The target is a DUF2493 domain-containing protein from Pseudomonadota.

Target sequence: MPVRIIVCGGRDYADRARVFEVLDKVHALRVIAEVIQGDAPGADSLAKEWAKARGIKHTDCPADLKSLGRRAGPVRNRYMLTLKPDGVVAFSGGRGTLDMCRAAQEAGVPVYRP

Starting nanobody, numbered sequentially along its chain: QGQLVESGGGLVQPGGSLRLSCADAGSDFSDYNMAWYRQAPGKERELVARIDFLDGAKYADFVKGRFTISRDNAKSTLYLQMNSLKPEDTAMYYCARRALFSFPSDAYWGQGTRVTVSA

Backbone model:
């Protein structure tokens, strides 16, 4: 069965070759139907690049900083989980990535950390 | 029906070495994340080492470079090379197999192989 995945990681994550290597290998194993990401710089943007390059659907879930301020990231992360993903691929990152992984565990969504 | 069969356990003196093997009779071995866990009497099962389907290896802190996890996809076999063994390494050692997007509770487990480290 094809999978729908959240991809997350640091806003300063810059290793495009690594993101492409990992997502290509996941795709070969479990056919990725959709990439869900937070539309931030770094890992999110690289995952979106990958989806575009491979012709795979992407869904952008930006944080509403204007309305929610400091809560925008955590709220957005939990919204992404309401989209019923099959898993999270979490590249190296900071507090936002840790929150995404914690939220995924709480929601019963498995996390793969390459 | 994939079956995991561990071997290579035994009795060894402190400072000695053992190589554990875990043969996977099922198909698609290369697609799984694999791990070694151990359980000493009266203790909870704990992760020793894991290797993902991309050959990324991670180790528990207590390993301290003494153990090496590896896999041979052509032979569908997972290994744990254990060096500089200590009495506190005495435990049942279990091979575990997990799908990429699964929880630890969904792991498929072998029957285990006993390692005893005693003077």

All structures and binding effects here are computed predictions, not experimental measurements.

## Phe53 to tyrosine

What happens with tyrosine in place of the binder's Phe53, a CDR2 residue that lies against target Lys25, Val26, Leu29 and Tyr112?

Predicted binding is weaker, so the starting nanobody remains the working design. The mutant cannot be placed reliably on the target. Tyrosine adds only a hydroxyl, which may be hard to accommodate against this largely nonpolar patch.

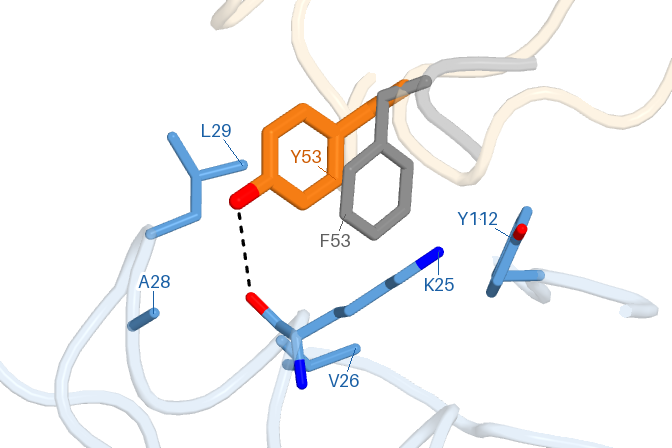
Tyrosine (orange) in place of binder Phe53 (gray), with target Lys25, Val26, Leu29 and Tyr112 in blue. The close-ups each come from a single predicted structure, whose polar contacts are dashed; a bond that most other predictions lack is treated as absent in the text.

## Ser102 to threonine

In CDR3, binder Ser102 only grazes target Pro110. Does threonine in its place make a difference?

It brings a predicted gain, and Thr102 joins the working design. The contact with Pro110 stays marginal and does not explain the result. Threonine's branched side chain may help settle the loop.

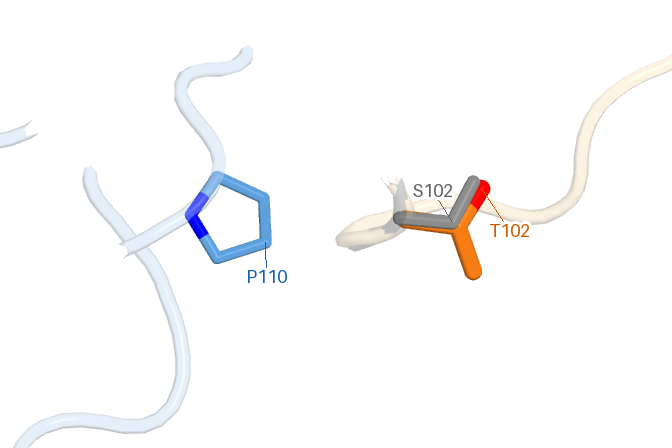
Threonine in place of binder Ser102, beside target Pro110.

## Phe53 to glycine

Binder Phe53 now rests on target Lys25, Val26 and Tyr112. How does the design fare with glycine in its place?

Predicted affinity is far lower, and Phe53 stays. No dependable binding arrangement emerges. Glycine removes the side chain and loosens the backbone, and either change could undermine the fit of CDR2.

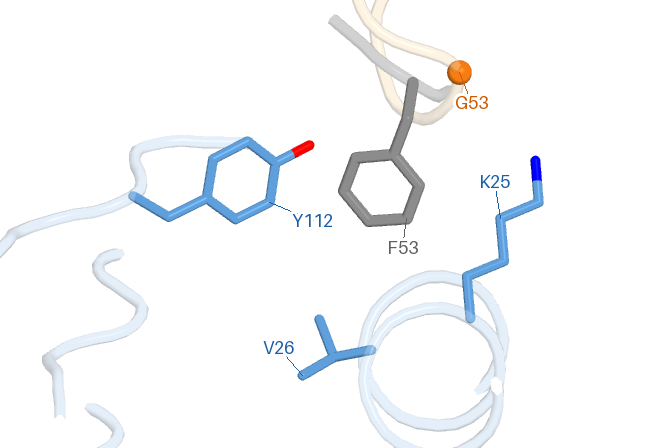
Glycine in place of binder Phe53, with target Lys25, Val26 and Tyr112.

## Thr102 to lysine

What does lysine do in place of binder Thr102, which lightly brushes target Pro110?

The mutant ranks lower, so threonine is kept. Lysine touches Pro110 just as lightly, leaving the difference unexplained by contacts. Its positive charge may be unwelcome next to the loop's nonpolar residues.

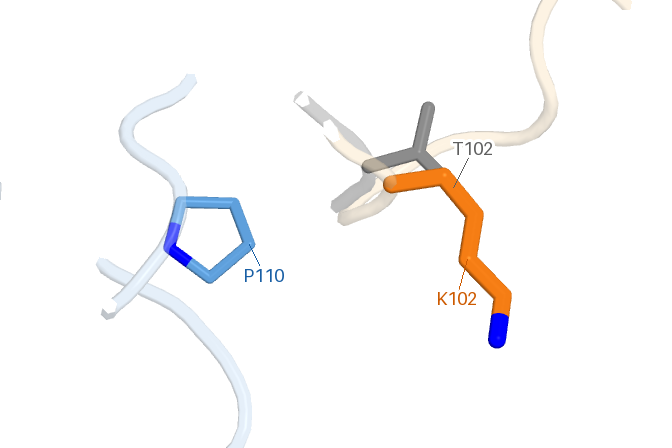
Lysine in place of binder Thr102, beside target Pro110.

## Asp52 to valine

Binder Asp52, in CDR2, sits against target Tyr112 and forms a hydrogen bond with it. What follows from valine in its place?

The mutation is predicted to destabilize the complex greatly and is dropped. The mutant's position on the target is uncertain. Valine's side chain cannot form hydrogen bonds, so losing the link to Tyr112 is a likely cause.

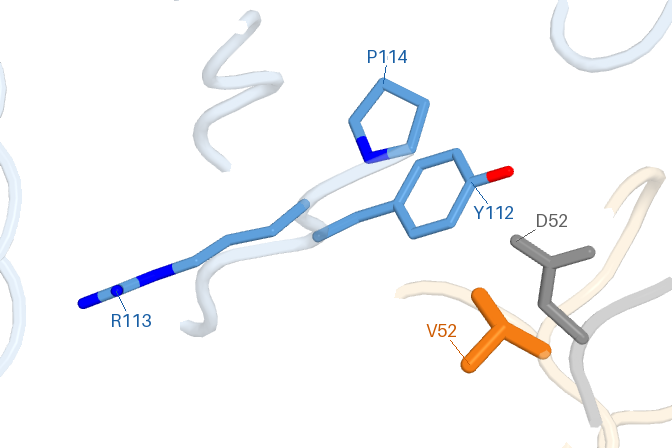
Valine in place of binder Asp52, with target Tyr112, Arg113 and Pro114.

## Asp52 and Phe53 together

What about glutamate in place of binder Asp52, with methionine in place of Phe53? The aspartate hydrogen-bonds to target Tyr112, while the phenylalanine contacts target Lys25, Val26 and Tyr112.

The predicted loss is large, and neither mutation is kept. There is no trustworthy pose from which to read new contacts. Glutamate keeps the charge but may reach too far for the Tyr112 bond, although its effect cannot be separated from methionine's.

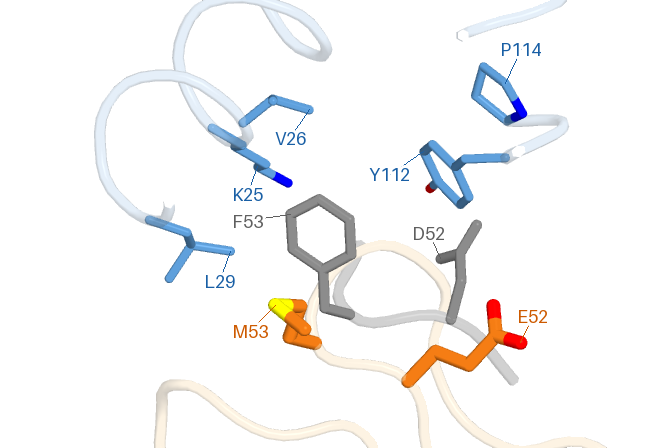
Glutamate and methionine in place of binder Asp52 and Phe53, with target Lys25, Val26, Leu29 and Tyr112.

## Phe53 and Thr102 together

Binder Phe53 meets target Lys25, Val26 and Tyr112, and binder Thr102 skims target Pro110. What is the effect of isoleucine in place of Phe53 and methionine in place of Thr102?

Predicted binding is essentially unchanged, and the working design stands. Ile53 contacts target Lys25, Leu29 and Tyr112, while Met102 hardly reaches Pro110. Binder Arg50 gains a hydrogen bond to the backbone of target Arg113, and binder Leu54 reaches target Glu21. In this pairing at least, position 53 seems able to do without an aromatic ring.

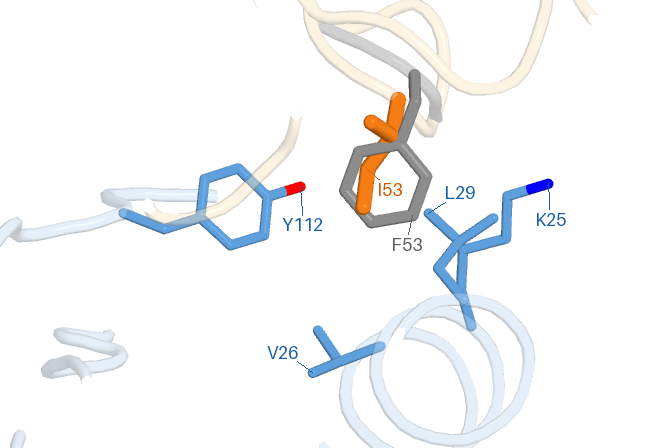
Isoleucine in place of binder Phe53, with target Lys25, Val26, Leu29 and Tyr112.

## Leu100 to phenylalanine

How does phenylalanine perform in place of binder Leu100, the CDR3 residue nestled against target Val26, Leu29 and Tyr112?

This mutant ranks far lower, and leucine stays. Its placement on the target is unresolved. The rigid ring is probably too bulky for the space between the target's helix and Tyr112.

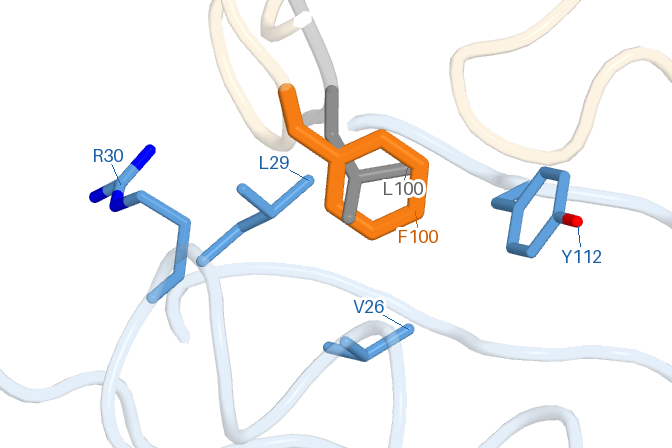
Phenylalanine in place of binder Leu100, with target Val26, Leu29, Arg30 and Tyr112.

## Leu100 to methionine

And what of methionine in place of binder Leu100, facing the same target Val26, Leu29 and Tyr112?

Predicted binding is again much weaker, so Leu100 is retained. No convincing complex is modelled. Methionine is nonpolar and close to leucine in size, which suggests that this site depends on leucine's branched shape.

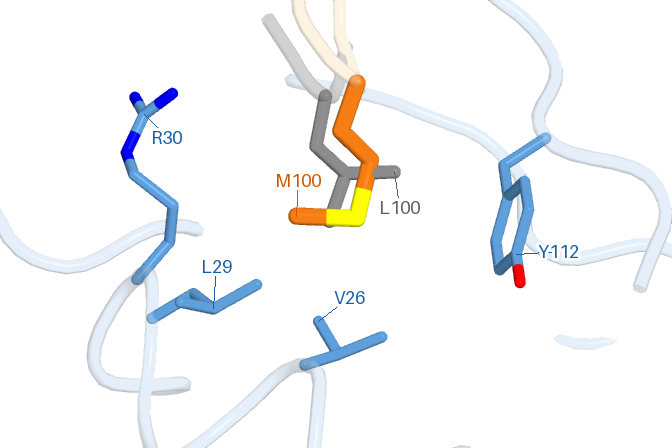
Methionine in place of binder Leu100, with target Val26, Leu29, Arg30 and Tyr112.

## Phe103 to glycine

Binder Phe103, in CDR3, lies along a target loop at Gly108, Val109 and Pro110. What comes of glycine in its place?

The result is a large predicted loss, and the phenylalanine stays. Gly103 makes no lasting contact with the target. The ring probably matters because it covers the nonpolar surface of that loop, which glycine leaves bare.

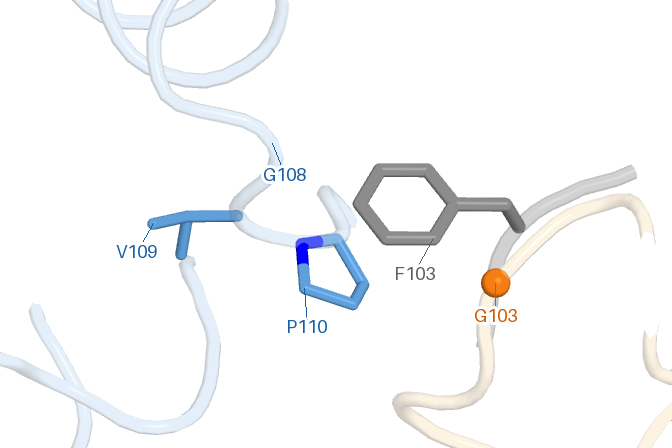
Glycine in place of binder Phe103, with target Gly108, Val109 and Pro110.

## Phe53 and Gly56 together

What happens in CDR2 with methionine in place of binder Phe53 and threonine in place of Gly56? The phenylalanine touches target Lys25, Val26 and Tyr112, whereas the glycine has no regular partner.

Predicted affinity is higher, and both mutations enter the working design. Met53 lies against target Lys25, Leu29 and Tyr112, Thr56 hydrogen-bonds to target Arg18, and binder Leu54 picks up target Glu21. The pair plausibly adds a polar anchor while preserving nonpolar packing, but neither mutation can be credited alone.

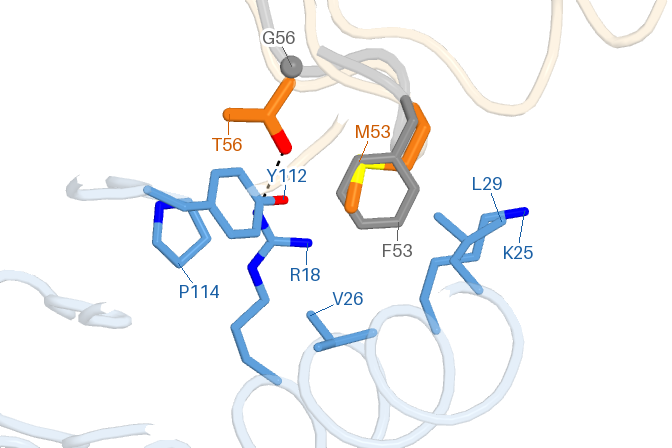
Methionine and threonine in place of binder Phe53 and Gly56, with target Arg18, Lys25, Leu29 and Tyr112.

## Leu54 to lysine

Binder Leu54, in CDR2, leans on the target's helix at Glu21, Val22 and Lys25. How does lysine do in its place?

It is predicted to destabilize the complex severely, so leucine remains. The mutant has no well-defined pose. Lysine could in principle pair with Glu21, but it probably gives up snug nonpolar contact at Val22 and brings a like charge near Lys25.

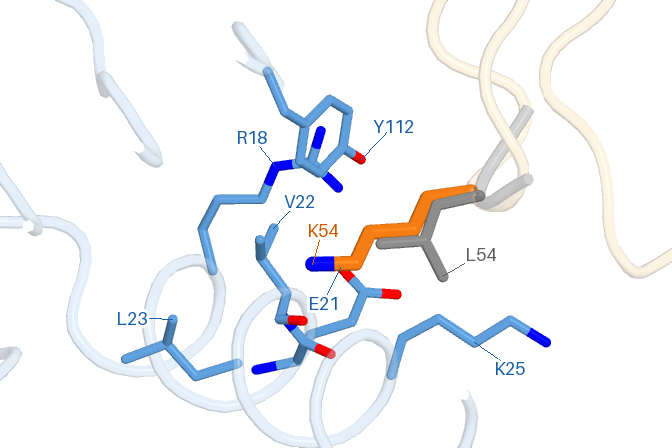
Lysine in place of binder Leu54, overlaid on the earlier design's pose, with target Glu21, Val22 and Lys25.

## Asn33 and Phe101 together

What follows from methionine in place of binder Asn33 and glutamine in place of Phe101? Asn33, in CDR1, grazes target Tyr112, while Phe101, in CDR3, sits among target Ile5, Val26, Gly87, Val89 and Tyr112.

The pair ranks far lower and is set aside. Its contacts cannot be predicted with confidence. A polar amide in the hydrophobic hollow between the target's strands and helix is the likelier problem, though Met33 may contribute.

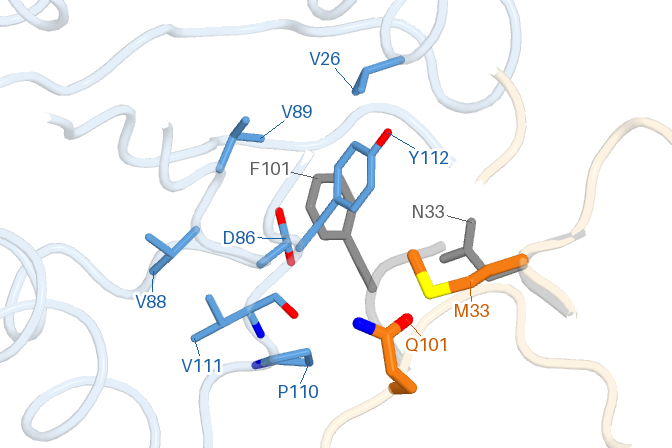
Methionine and glutamine in place of binder Asn33 and Phe101, overlaid on the earlier design's pose, with target Val26, Val89 and Tyr112.

## Thr56 and Phe103 together

Binder Thr56 hydrogen-bonds to target Arg18, and binder Phe103 covers target Gly108, Val109 and Pro110. What results from glycine in place of Thr56 and tryptophan in place of Phe103?

Predicted binding is far weaker, leaving the working design as it is. Trp103 covers the same loop, but Gly56 scarcely meets Arg18, and binder Lys58 loses a hydrogen bond to the backbone of target Arg113. New salt bridges join binder Asp31 to target Lys25 and binder Asp52 to target Arg18. The cost may come from the lost hydrogen bonds, the larger ring, or both.

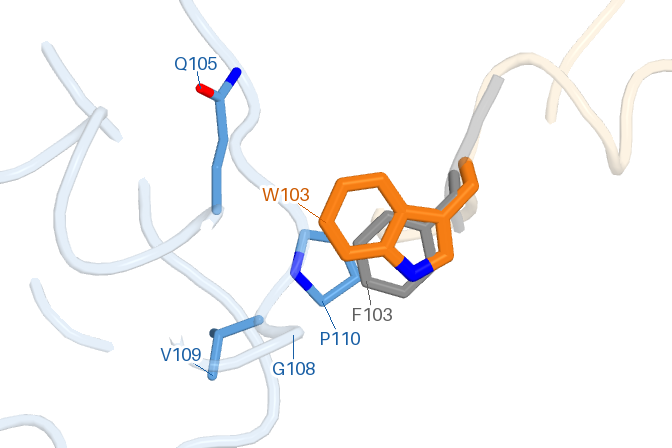
Tryptophan in place of binder Phe103, with target Gln105, Gly108, Val109 and Pro110.

## Leu54 to aspartate

What does aspartate do in place of binder Leu54, which contacts target Glu21, Val22 and Lys25?

Predicted affinity is much lower, and Leu54 is kept. Asp54 forms a salt bridge with target Arg18 and still touches Lys25, but no longer rests on Glu21 or Val22. Binder Arg50 gains a hydrogen bond to the backbone of target Arg113, and binder Met53 reaches target Val26. Since both charges fare badly at position 54, leucine's nonpolar fit appears to outweigh these additions.

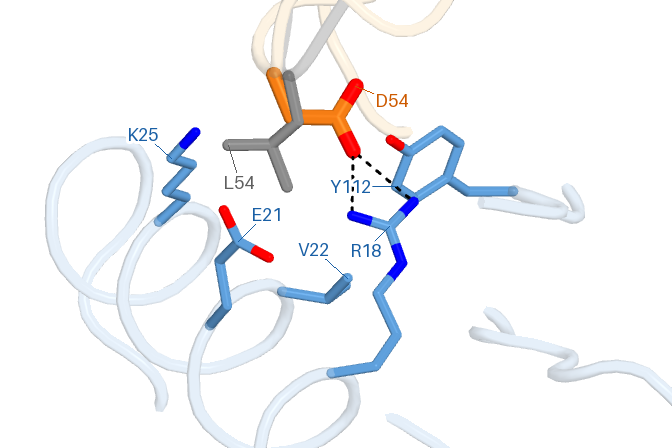
Aspartate in place of binder Leu54, with target Arg18, Glu21, Val22 and Lys25.

## Arg50 and Phe103 together

How does the design respond to alanine in place of binder Arg50 and aspartate in place of Phe103? Arg50, in CDR2, just brushes target Arg113, while Phe103 lies over target Gly108, Val109 and Pro110.

There is a predicted loss, and neither mutation is carried forward. Ala50 has no consistent contact, Asp103 only skims Pro110, and binder Lys58 loses its hydrogen bond to the backbone of target Pro114. Uncovering the target loop is a plausible cause, as with glycine at 103, but alanine's share is unknown.

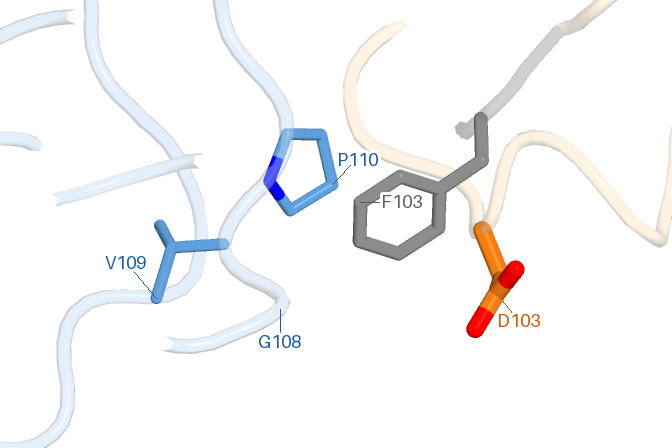
Aspartate in place of binder Phe103, with target Gly108, Val109 and Pro110.

## Asn33 to isoleucine

Binder Asn33 makes only glancing contact with target Tyr112. What is the effect of isoleucine in its place?

The mutation is predicted to stabilize the complex and becomes part of the working design. Ile33 also just grazes Tyr112, while binder Arg50 gains a hydrogen bond to the backbone of target Arg113. The benefit may be indirect, with isoleucine helping to position nearby binder side chains.

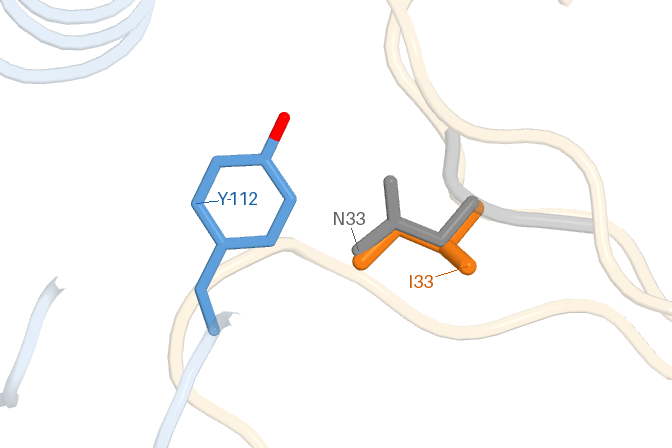
Isoleucine in place of binder Asn33, beside target Tyr112.

## Arg98 to glycine

What happens with glycine in place of binder Arg98, a CDR3 residue with no persistent target contact?

The mutant ranks far lower, so arginine stays. Gly98 does not engage the target either, but binder Phe103 slips off target Gly108 and Val109, and binder Lys58 loses its bond to the backbone of target Arg113. Binder Asp31 gains a salt bridge with target Lys25, and binder Phe101 meets target Pro110. These shifts suggest that Arg98 supports the shape of CDR3.

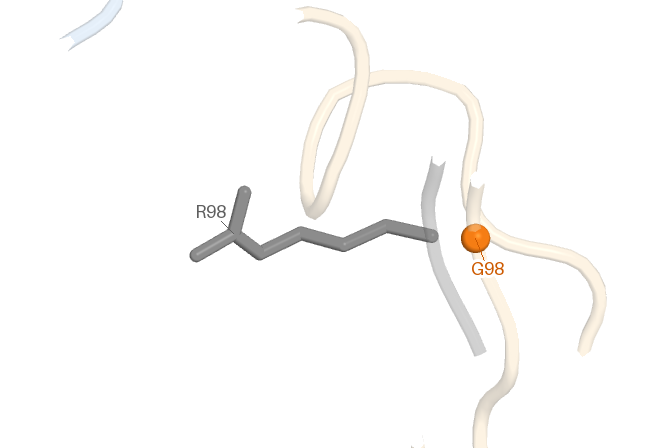
Glycine in place of binder Arg98, with no target residue near enough to show.

## Met53 and Lys58 together

Binder Met53 contacts target Lys25, Leu29 and Tyr112. Binder Lys58, also in CDR2, hydrogen-bonds to the backbone of target Arg113 and Pro114, though it sits near that arginine's like charge. What comes of leucine in place of Met53 and tryptophan in place of Lys58?

Predicted binding is much weaker, and both mutations are dropped. Leu53 keeps Lys25 and Tyr112 but loses Leu29, Trp58 finds no stable partner, and binder Arg50 loses its bond to Arg113. Losing these backbone bonds probably outweighs any relief of charge repulsion, although leucine may add to the cost.

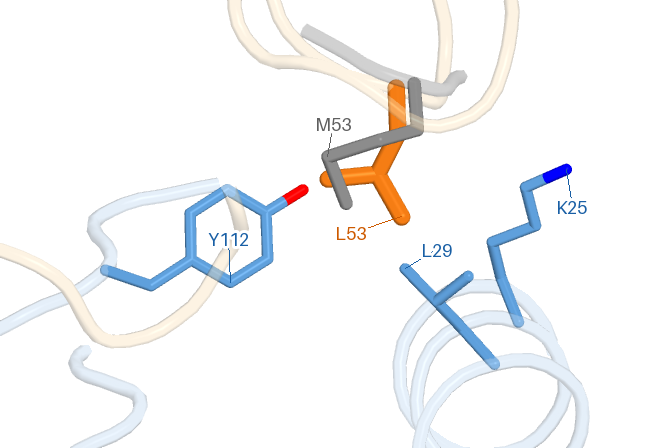
Leucine in place of binder Met53, with target Lys25, Leu29 and Tyr112.

## What the predictions favor

The best design of the series carries isoleucine in place of Asn33, methionine in place of Phe53, threonine in place of Gly56 and threonine in place of Ser102. It ranks far higher than the starting nanobody, and its interface is predicted with confidence.

Final sequence: QGQLVESGGGLVQPGGSLRLSCADAGSDFSDYIMAWYRQAPGKERELVARIDMLDTAKYADFVKGRFTISRDNAKSTLYLQMNSLKPEDTAMYYCARRALFTFPSDAYWGQGTRVTVSA

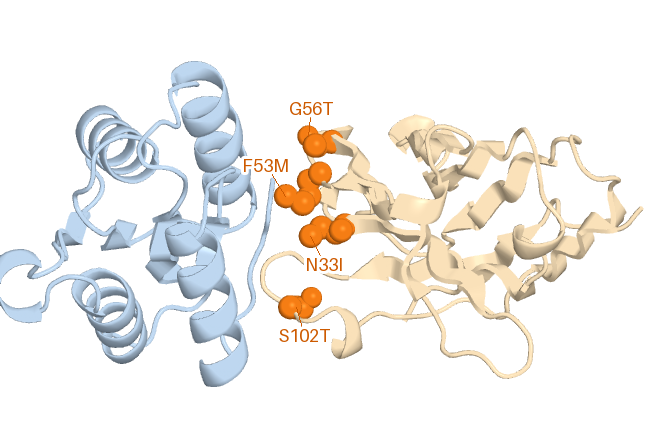
The whole final complex, with the target pale blue, the binder pale orange and side chains that differ from the start as orange spheres.

The predictions favor a closely fitted nonpolar core. In the binder's CDR3, that means leucine at 100 against target Val26 and Tyr112, phenylalanine at 101 reaching target Ile5 and Val89, and phenylalanine at 103 over the target loop from Gly108 to Pro110. In CDR2, it means leucine at 54 on the target's helix and a sizeable nonpolar side chain at 53, methionine in the best combination.

Around this core, the predictions favor well-placed hydrogen bonds: binder Asp52 to target Tyr112, binder Thr56 to target Arg18, and binder Arg50 and Lys58 to the backbone at the target's C-terminus. Binder residues with little or no contact also count, with isoleucine preferred at 33, arginine at 98 and threonine at 102.

On the binder, the predictions argue against glycine at 53, 98 or 103, tyrosine at 53, either charge at 54, lysine at 102, and replacing Asp52 or Leu100. A new salt bridge is a poor guide on its own here, since each mutant that gains one also gives up other contacts and ranks far lower.